Substitutions in a nanobody against a Fretibacterium toxin

The site on the cytotoxic translational repressor of a Fretibacterium toxin-antitoxin stability system posed a mixed chemical problem. A strand offered backbone hydrogen bonds, while the adjoining helices set aliphatic side chains among glutamates, which are costly to bury without a polar partner.

Target sequence: MMWTVTVMPTAEKQLARIPNPDKGRILAAIVALEDGIEGRDVRPLAGGRDYRLRVGKWRVLMDVDDENLAIYINRVGPRGDVYK

Starting nanobody: QVQLVESGGGLVQAGGSLKVSCAASGRTSSLVITAWFRQAPGKEREFVSGIVRQVLTIYADSVKGRFTISRDNTKNTVSLQMDSLKPEDTAVYYCAATSSTTLRTRRVSQYDYWGQGTQVTVSS

Predicted complex (target, then binder):
């Protein structure tokens, strides 16, 4: 089952500032979400549809909409900074 | 307003190599994904390879290890080096691109801009 994955404006800016090879690793993990979140290093956050994807030292915050098969990438950053 | 023009197609014997290129012009700085698709007679257009945000290369399973996608930012050109070619690789190869931040990387509907295609024929 195929999901639509959208990188939101804030996450785009954050991702653009991350140097390779980490940018590439994060992008690979984000592209893989087109196949869904099952089997990936994803944990729910308190309340709602918010989830965290882990990619090494980086965190990807996302909104997972099961009804519409859509994932919205809201923030990308290091563990300590991403939740602001 | 992006225009894509493919080149480099031709006839090659099985086991041989061929390089196809895609020159992009217009507002190319906004492009997020550039990809190659191919279409054999009587079949649907299928994903071959792509570059996401100028960094991540992806490949269809059927071409991994044989095809290499690359990009020259100074010339706005994306190329596909095709090695160890097989008759089943025979198809029209299309360059495609999008400025959308929505990722359906292997889906034809994701791509807003298309080239005219270049024929690749692999004889046995």

All structures and changes in binding were computed, not measured. Numbering is sequential along each chain, not by an antibody scheme, and all substitutions were in the binder.

The first mutant, Leu103 to Phe with Gln110 to Asn, was predicted to enhance affinity and became the running best. In CDR3, Phe103 kept the backbone hydrogen bond to target Val5, but its packing moved from that residue to target Val7, Ile30 and Val31. The ring plausibly bridged strand and helix, although its effect was not separated from that of position 110, which made no steady contact.

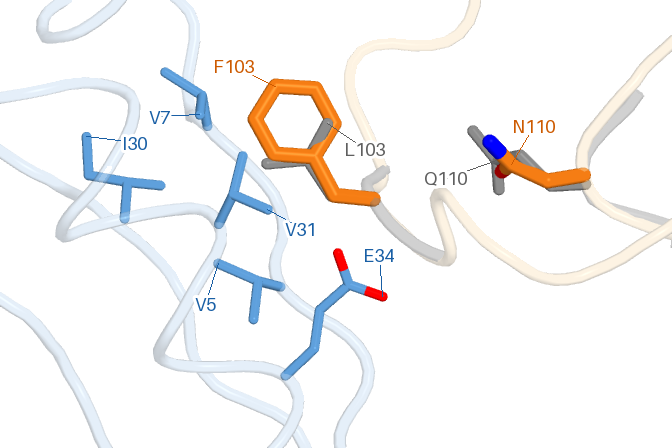
Leu103 to Phe and Gln110 to Asn, old side chains gray and new orange, with target Val5, Val7, Ile30 and Val31 in blue. Throughout, dashed lines are the polar contacts of just the one model drawn; the description keeps to bonds found in a majority of the models.

For Thr102 to Asp with Arg104 to Val, predicted binding deteriorated sharply. Asp102 still hydrogen-bonded to target Thr6, and both new side chains lay against target Thr4. Binder Thr101, however, lost a hydrogen bond to the target Val7 backbone and its contact with Glu12, which gains elsewhere apparently did not repay.

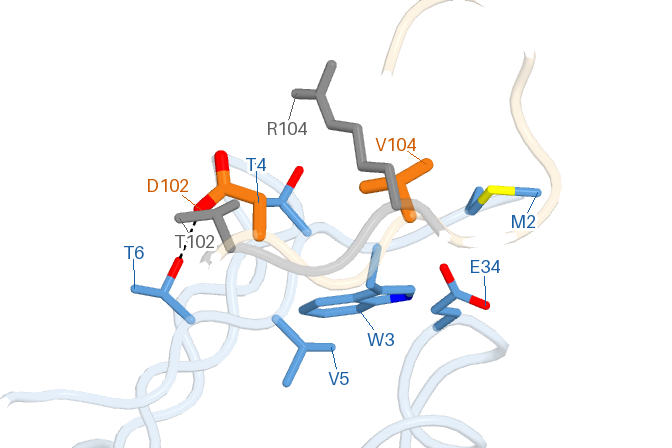
Thr102 to Asp and Arg104 to Val, with target Thr4 and Thr6.

With Thr34 to Val and Arg53 to Asn, the modelled hold on the target tightened, and both were kept. In CDR2, Asn53 stayed against target Leu27 but gave up arginine's salt bridge to Glu12. Binder position 34, in CDR1, had no lasting target contact, so the contacts did not explain the gain.

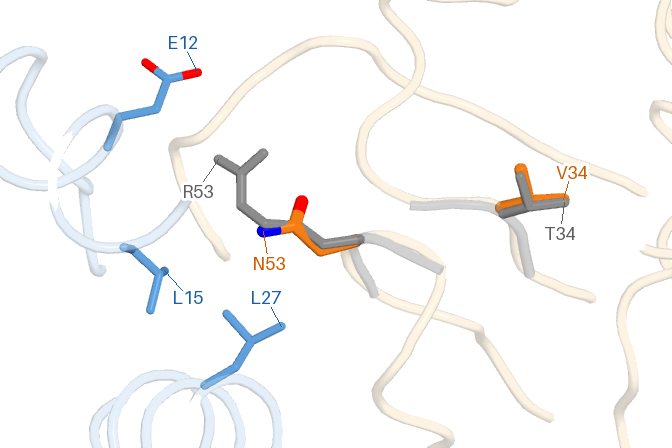
Arg53 to Asn and Thr34 to Val, with target Glu12, Leu15 and Leu27.

Thr105 to Ala with Arg107 to Thr was computed to be strongly affinity-lowering. Thr105 had rested against target Glu34 and hydrogen-bonded to it through both backbone and hydroxyl, while Arg107 had touched target Met2. The mutant could not be placed reliably, so the missing hydroxyl was only a possible cause.

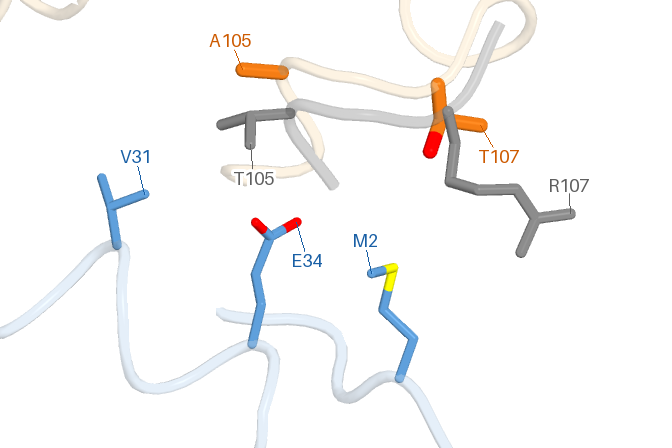
Thr105 to Ala and Arg107 to Thr, with target Met2 and Glu34.

For Arg104 to Asn with Thr105 to Trp, binding was expected to fall steeply. Position 104 stayed on target Thr4, and Trp105 reached target Val5 and Val31 but lost the backbone bond to Glu34. The binder shifted, perhaps to accommodate the indole, and its Thr101 and Thr102 lost their hydrogen bonds to the target strand.

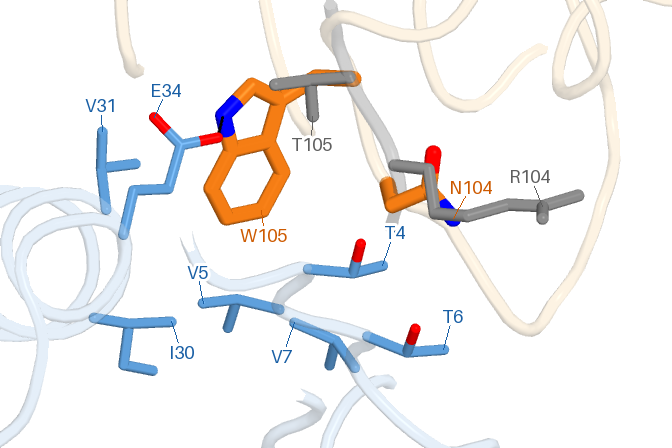
Thr105 to Trp and Arg104 to Asn, the old binder laid onto the new pose, with target Thr4, Val5, Val31 and Glu34.

With Phe103 to Ile and Thr105 to Leu, the predicted hold loosened greatly. Ile103 kept its backbone bond but no longer reached target Val7 or Ile30. Leu105 touched target Val31 and made neither of threonine's bonds to Glu34, suggesting that nonpolar contact was a poor exchange there.

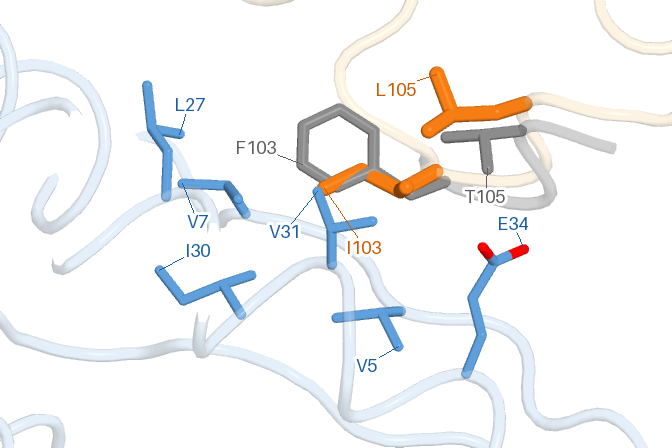
Phe103 to Ile and Thr105 to Leu, with target Val7, Ile30, Val31 and Glu34.

Thr101 to Arg with Thr105 to Ile was predicted to lower affinity greatly. Arg101 gained a salt bridge to target Glu12 and kept the backbone pairing with Val7, but lost threonine's additional bond there. Ile105 traded target Glu34 for Val31, and the new salt bridge seemingly could not cover these losses.

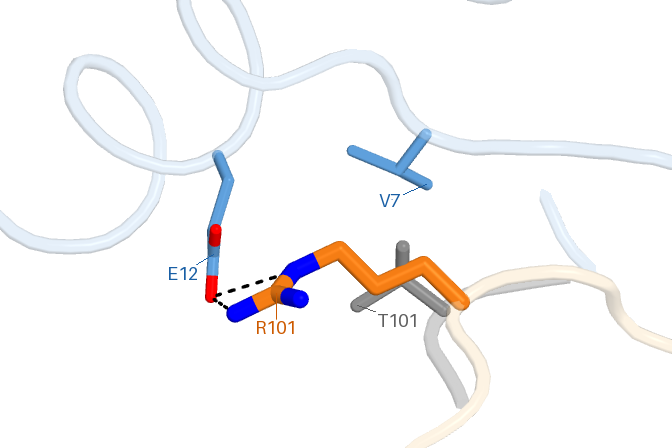
Thr101 to Arg, with target Val7 and Glu12.

For Phe103 to Leu with Arg106 to Asn, computed binding deteriorated severely. Leu103 retained the backbone bond without the ring's packing, and binder Thr105 no longer pressed against target Glu34. Position 106 merely brushed target Glu34 before and Met2 after, but could still have contributed to the loss.

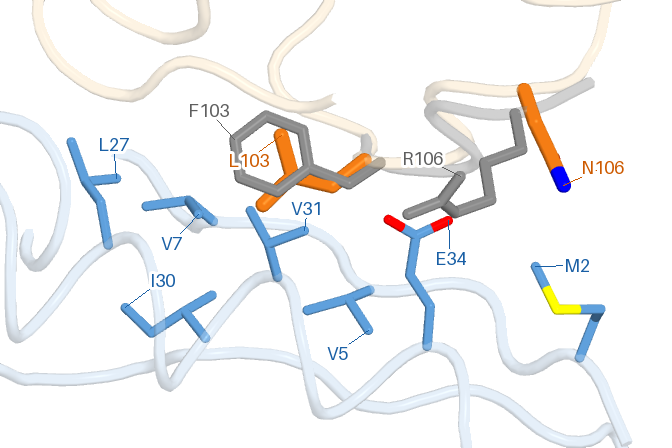
Phe103 to Leu and Arg106 to Asn, with target Met2, Val7, Ile30, Val31 and Glu34.

With Thr102 to Gln and Phe103 to His, the modelled grip became much weaker. Gln102 lay against target Thr4 and Thr6 without the hydrogen bond to the latter. His103 kept only the backbone bond, its polar ring probably suiting the aliphatic patch poorly.

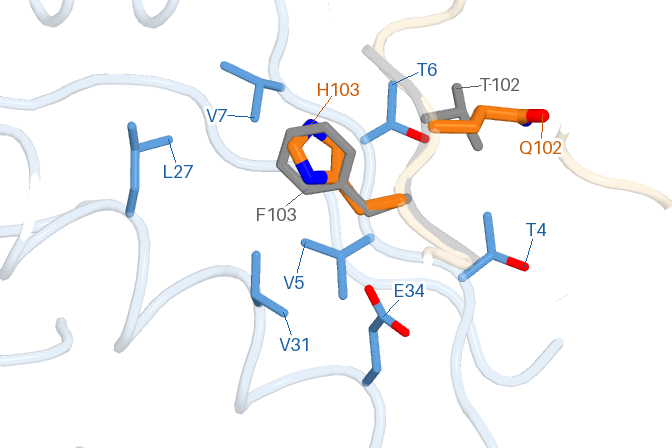
Phe103 to His and Thr102 to Gln, with target Thr4, Val5, Thr6 and Val7.

Thr105 to Lys with Arg106 to Ala was computed to be affinity-lowering. Lys105 kept the backbone bond to target Glu34 and formed a salt bridge with it, while Ala106 lost arginine's glancing contact. Continued pairing with the carboxylate may have limited the damage.

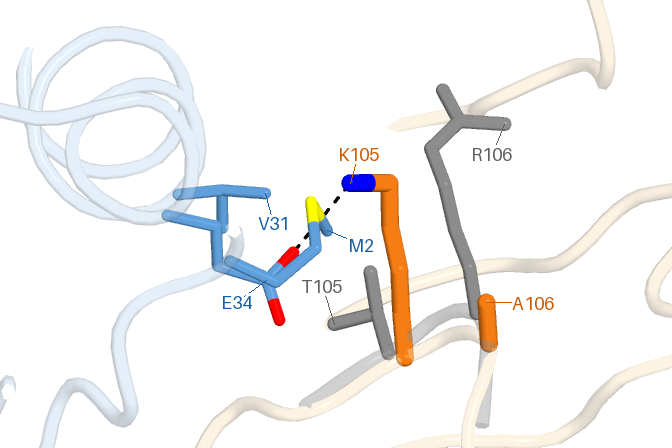
Thr105 to Lys and Arg106 to Ala, with target Val31 and Glu34.

For Thr101 to Glu with Thr105 to Ser, predicted binding declined. Ser105 preserved both hydrogen bonds to target Glu34 but not the packing. Glu101 lost threonine's extra bond to target Val7 and brought a negative charge near Glu12. Either substitution could have been responsible.

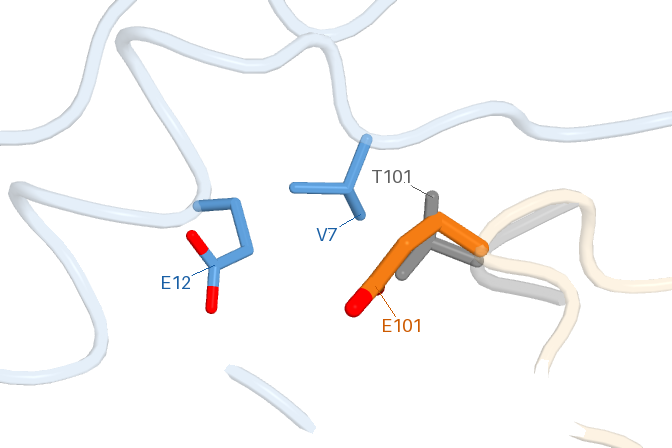
Thr101 to Glu, with target Val7 and Glu12.

With Arg104 to Lys and Thr105 to Val, the computed hold loosened greatly. Lys104 sat on target Thr4 as arginine had. Valine, nearly threonine's shape, touched target Val31 and kept only the backbone bond to Glu34, which pointed to the hydroxyl as the likely loss.

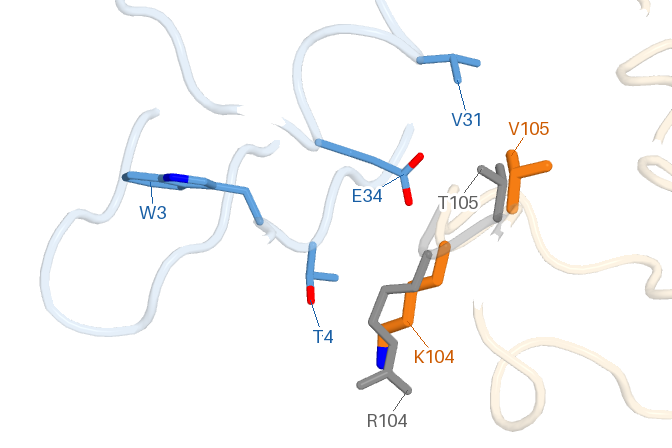
Thr105 to Val and Arg104 to Lys, with target Thr4, Val31 and Glu34.

Asn53 to Tyr with Val108 to Thr was predicted to be strongly affinity-enhancing and became the running best. Tyr53 kept the contact with target Leu27 and both lay against and hydrogen-bonded to Glu12. Binder Val52, Val55 and Thr101 gained packing against target Val31, Asn20 and Val7, respectively. Position 108 had no steady contact, making tyrosine the likelier, though unisolated, cause.

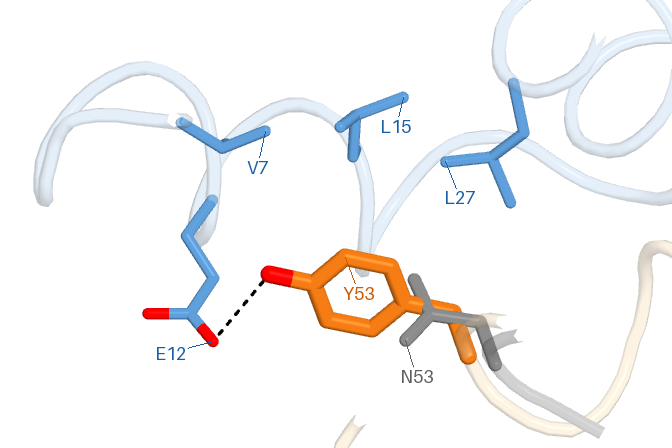
Asn53 to Tyr, with target Val7, Glu12, Leu15 and Leu27.

For Leu56 to Ile with Thr105 to Tyr, modelled binding worsened sharply. Ile56 covered target Leu27, Ala28 and Val31 as leucine had. Tyr105 still hydrogen-bonded to target Glu34, but no longer through its backbone, and binder Val52, Val55 and Phe103 each lost a contact. A hydroxyl on so long a side chain apparently could not reproduce threonine's geometry.

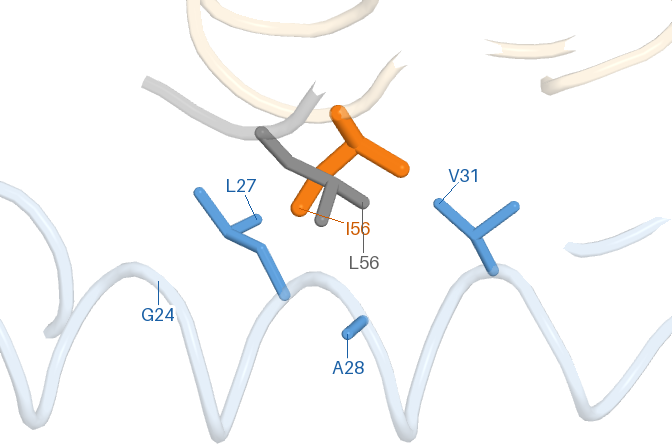
Leu56 to Ile, with target Leu27, Ala28 and Val31.

With Thr101 to Gly and Phe103 to Leu, the predicted hold was about unchanged, and the running best stood. Both positions kept their backbone pairing, although the side-chain contacts of Thr101 and the bond from binder Thr102 to target Thr6 disappeared. Leu103 left the helix but lay against target Val5 and Val7, and binder Tyr53 also reached Val7. That packing may explain why leucine was tolerated here, unlike in the mutant carrying Asn106.

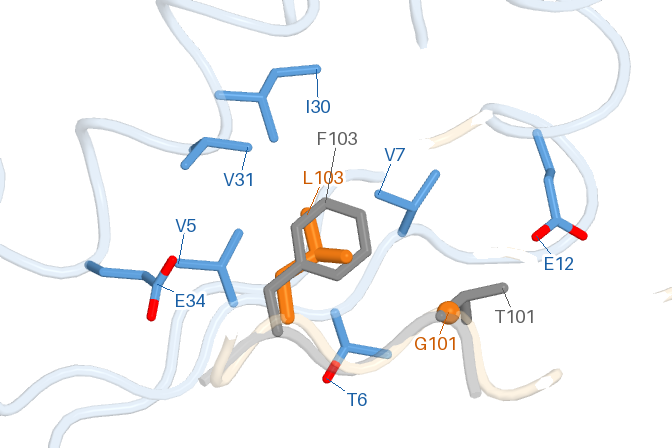
Phe103 to Leu and Thr101 to Gly, with target Val5, Thr6 and Val7.

Tyr53 to Phe with Val55 to His was computed to lower affinity greatly. Phe53 kept its packing but could not hydrogen-bond to target Glu12. His55 replaced packing against target Asn20 with a hydrogen bond, and binder Phe103 lost touch with target Ile30. Covering a carboxylate without a donor may have been costly, though histidine could share the blame.

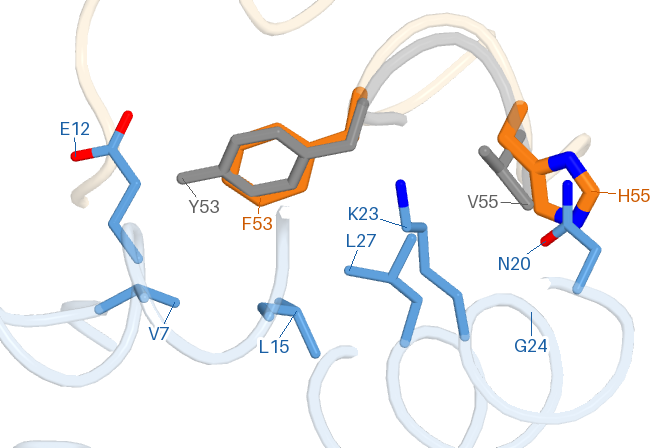
Tyr53 to Phe and Val55 to His, with target Glu12, Asn20 and Leu27.

The overall best carried Thr34 to Val, Arg53 to Tyr (by way of Asn), Leu103 to Phe, Val108 to Thr and Gln110 to Asn. It was predicted to bind far better than the start, with a confidently modelled interface.

Final nanobody: QVQLVESGGGLVQAGGSLKVSCAASGRTSSLVIVAWFRQAPGKEREFVSGIVYQVLTIYADSVKGRFTISRDNTKNTVSLQMDSLKPEDTAVYYCAATSSTTFRTRRTSNYDYWGQGTQVTVSS

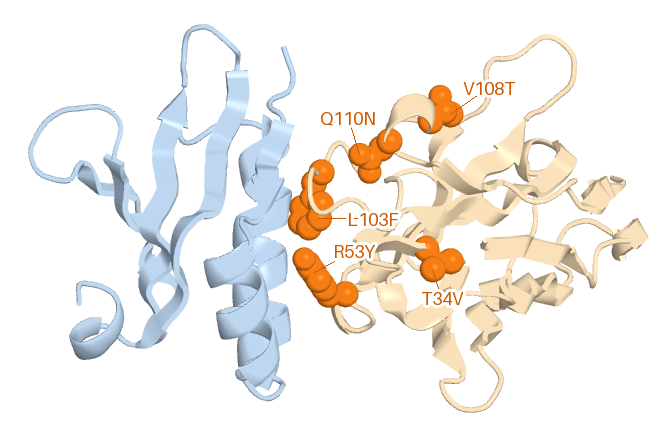
The final complex, target pale blue and binder pale orange, with side chains that differ from the start as orange spheres.

The predictions favored a CDR3 whose backbone at 101 and 103 paired with target Val7 and Val5, with Thr102 bonding to target Thr6 between them. Position 103 suited a hydrophobic side chain, with Phe spanning strand and helix and Leu tolerated in one setting. Position 105 suited threonine, which engaged target Glu34 by backbone, hydroxyl and packing; every mutant replacing it fared worse, though each carried a second substitution. In CDR2, the predictions favored Tyr53, offering a ring to target Leu27 and a hydroxyl to Glu12, among aliphatic residues at 52, 55 and 56. They disfavored designs with bulky or nonpolar residues at 105, acids at 101 or 102, a polar ring at 103, or a ring lacking its hydroxyl at 53.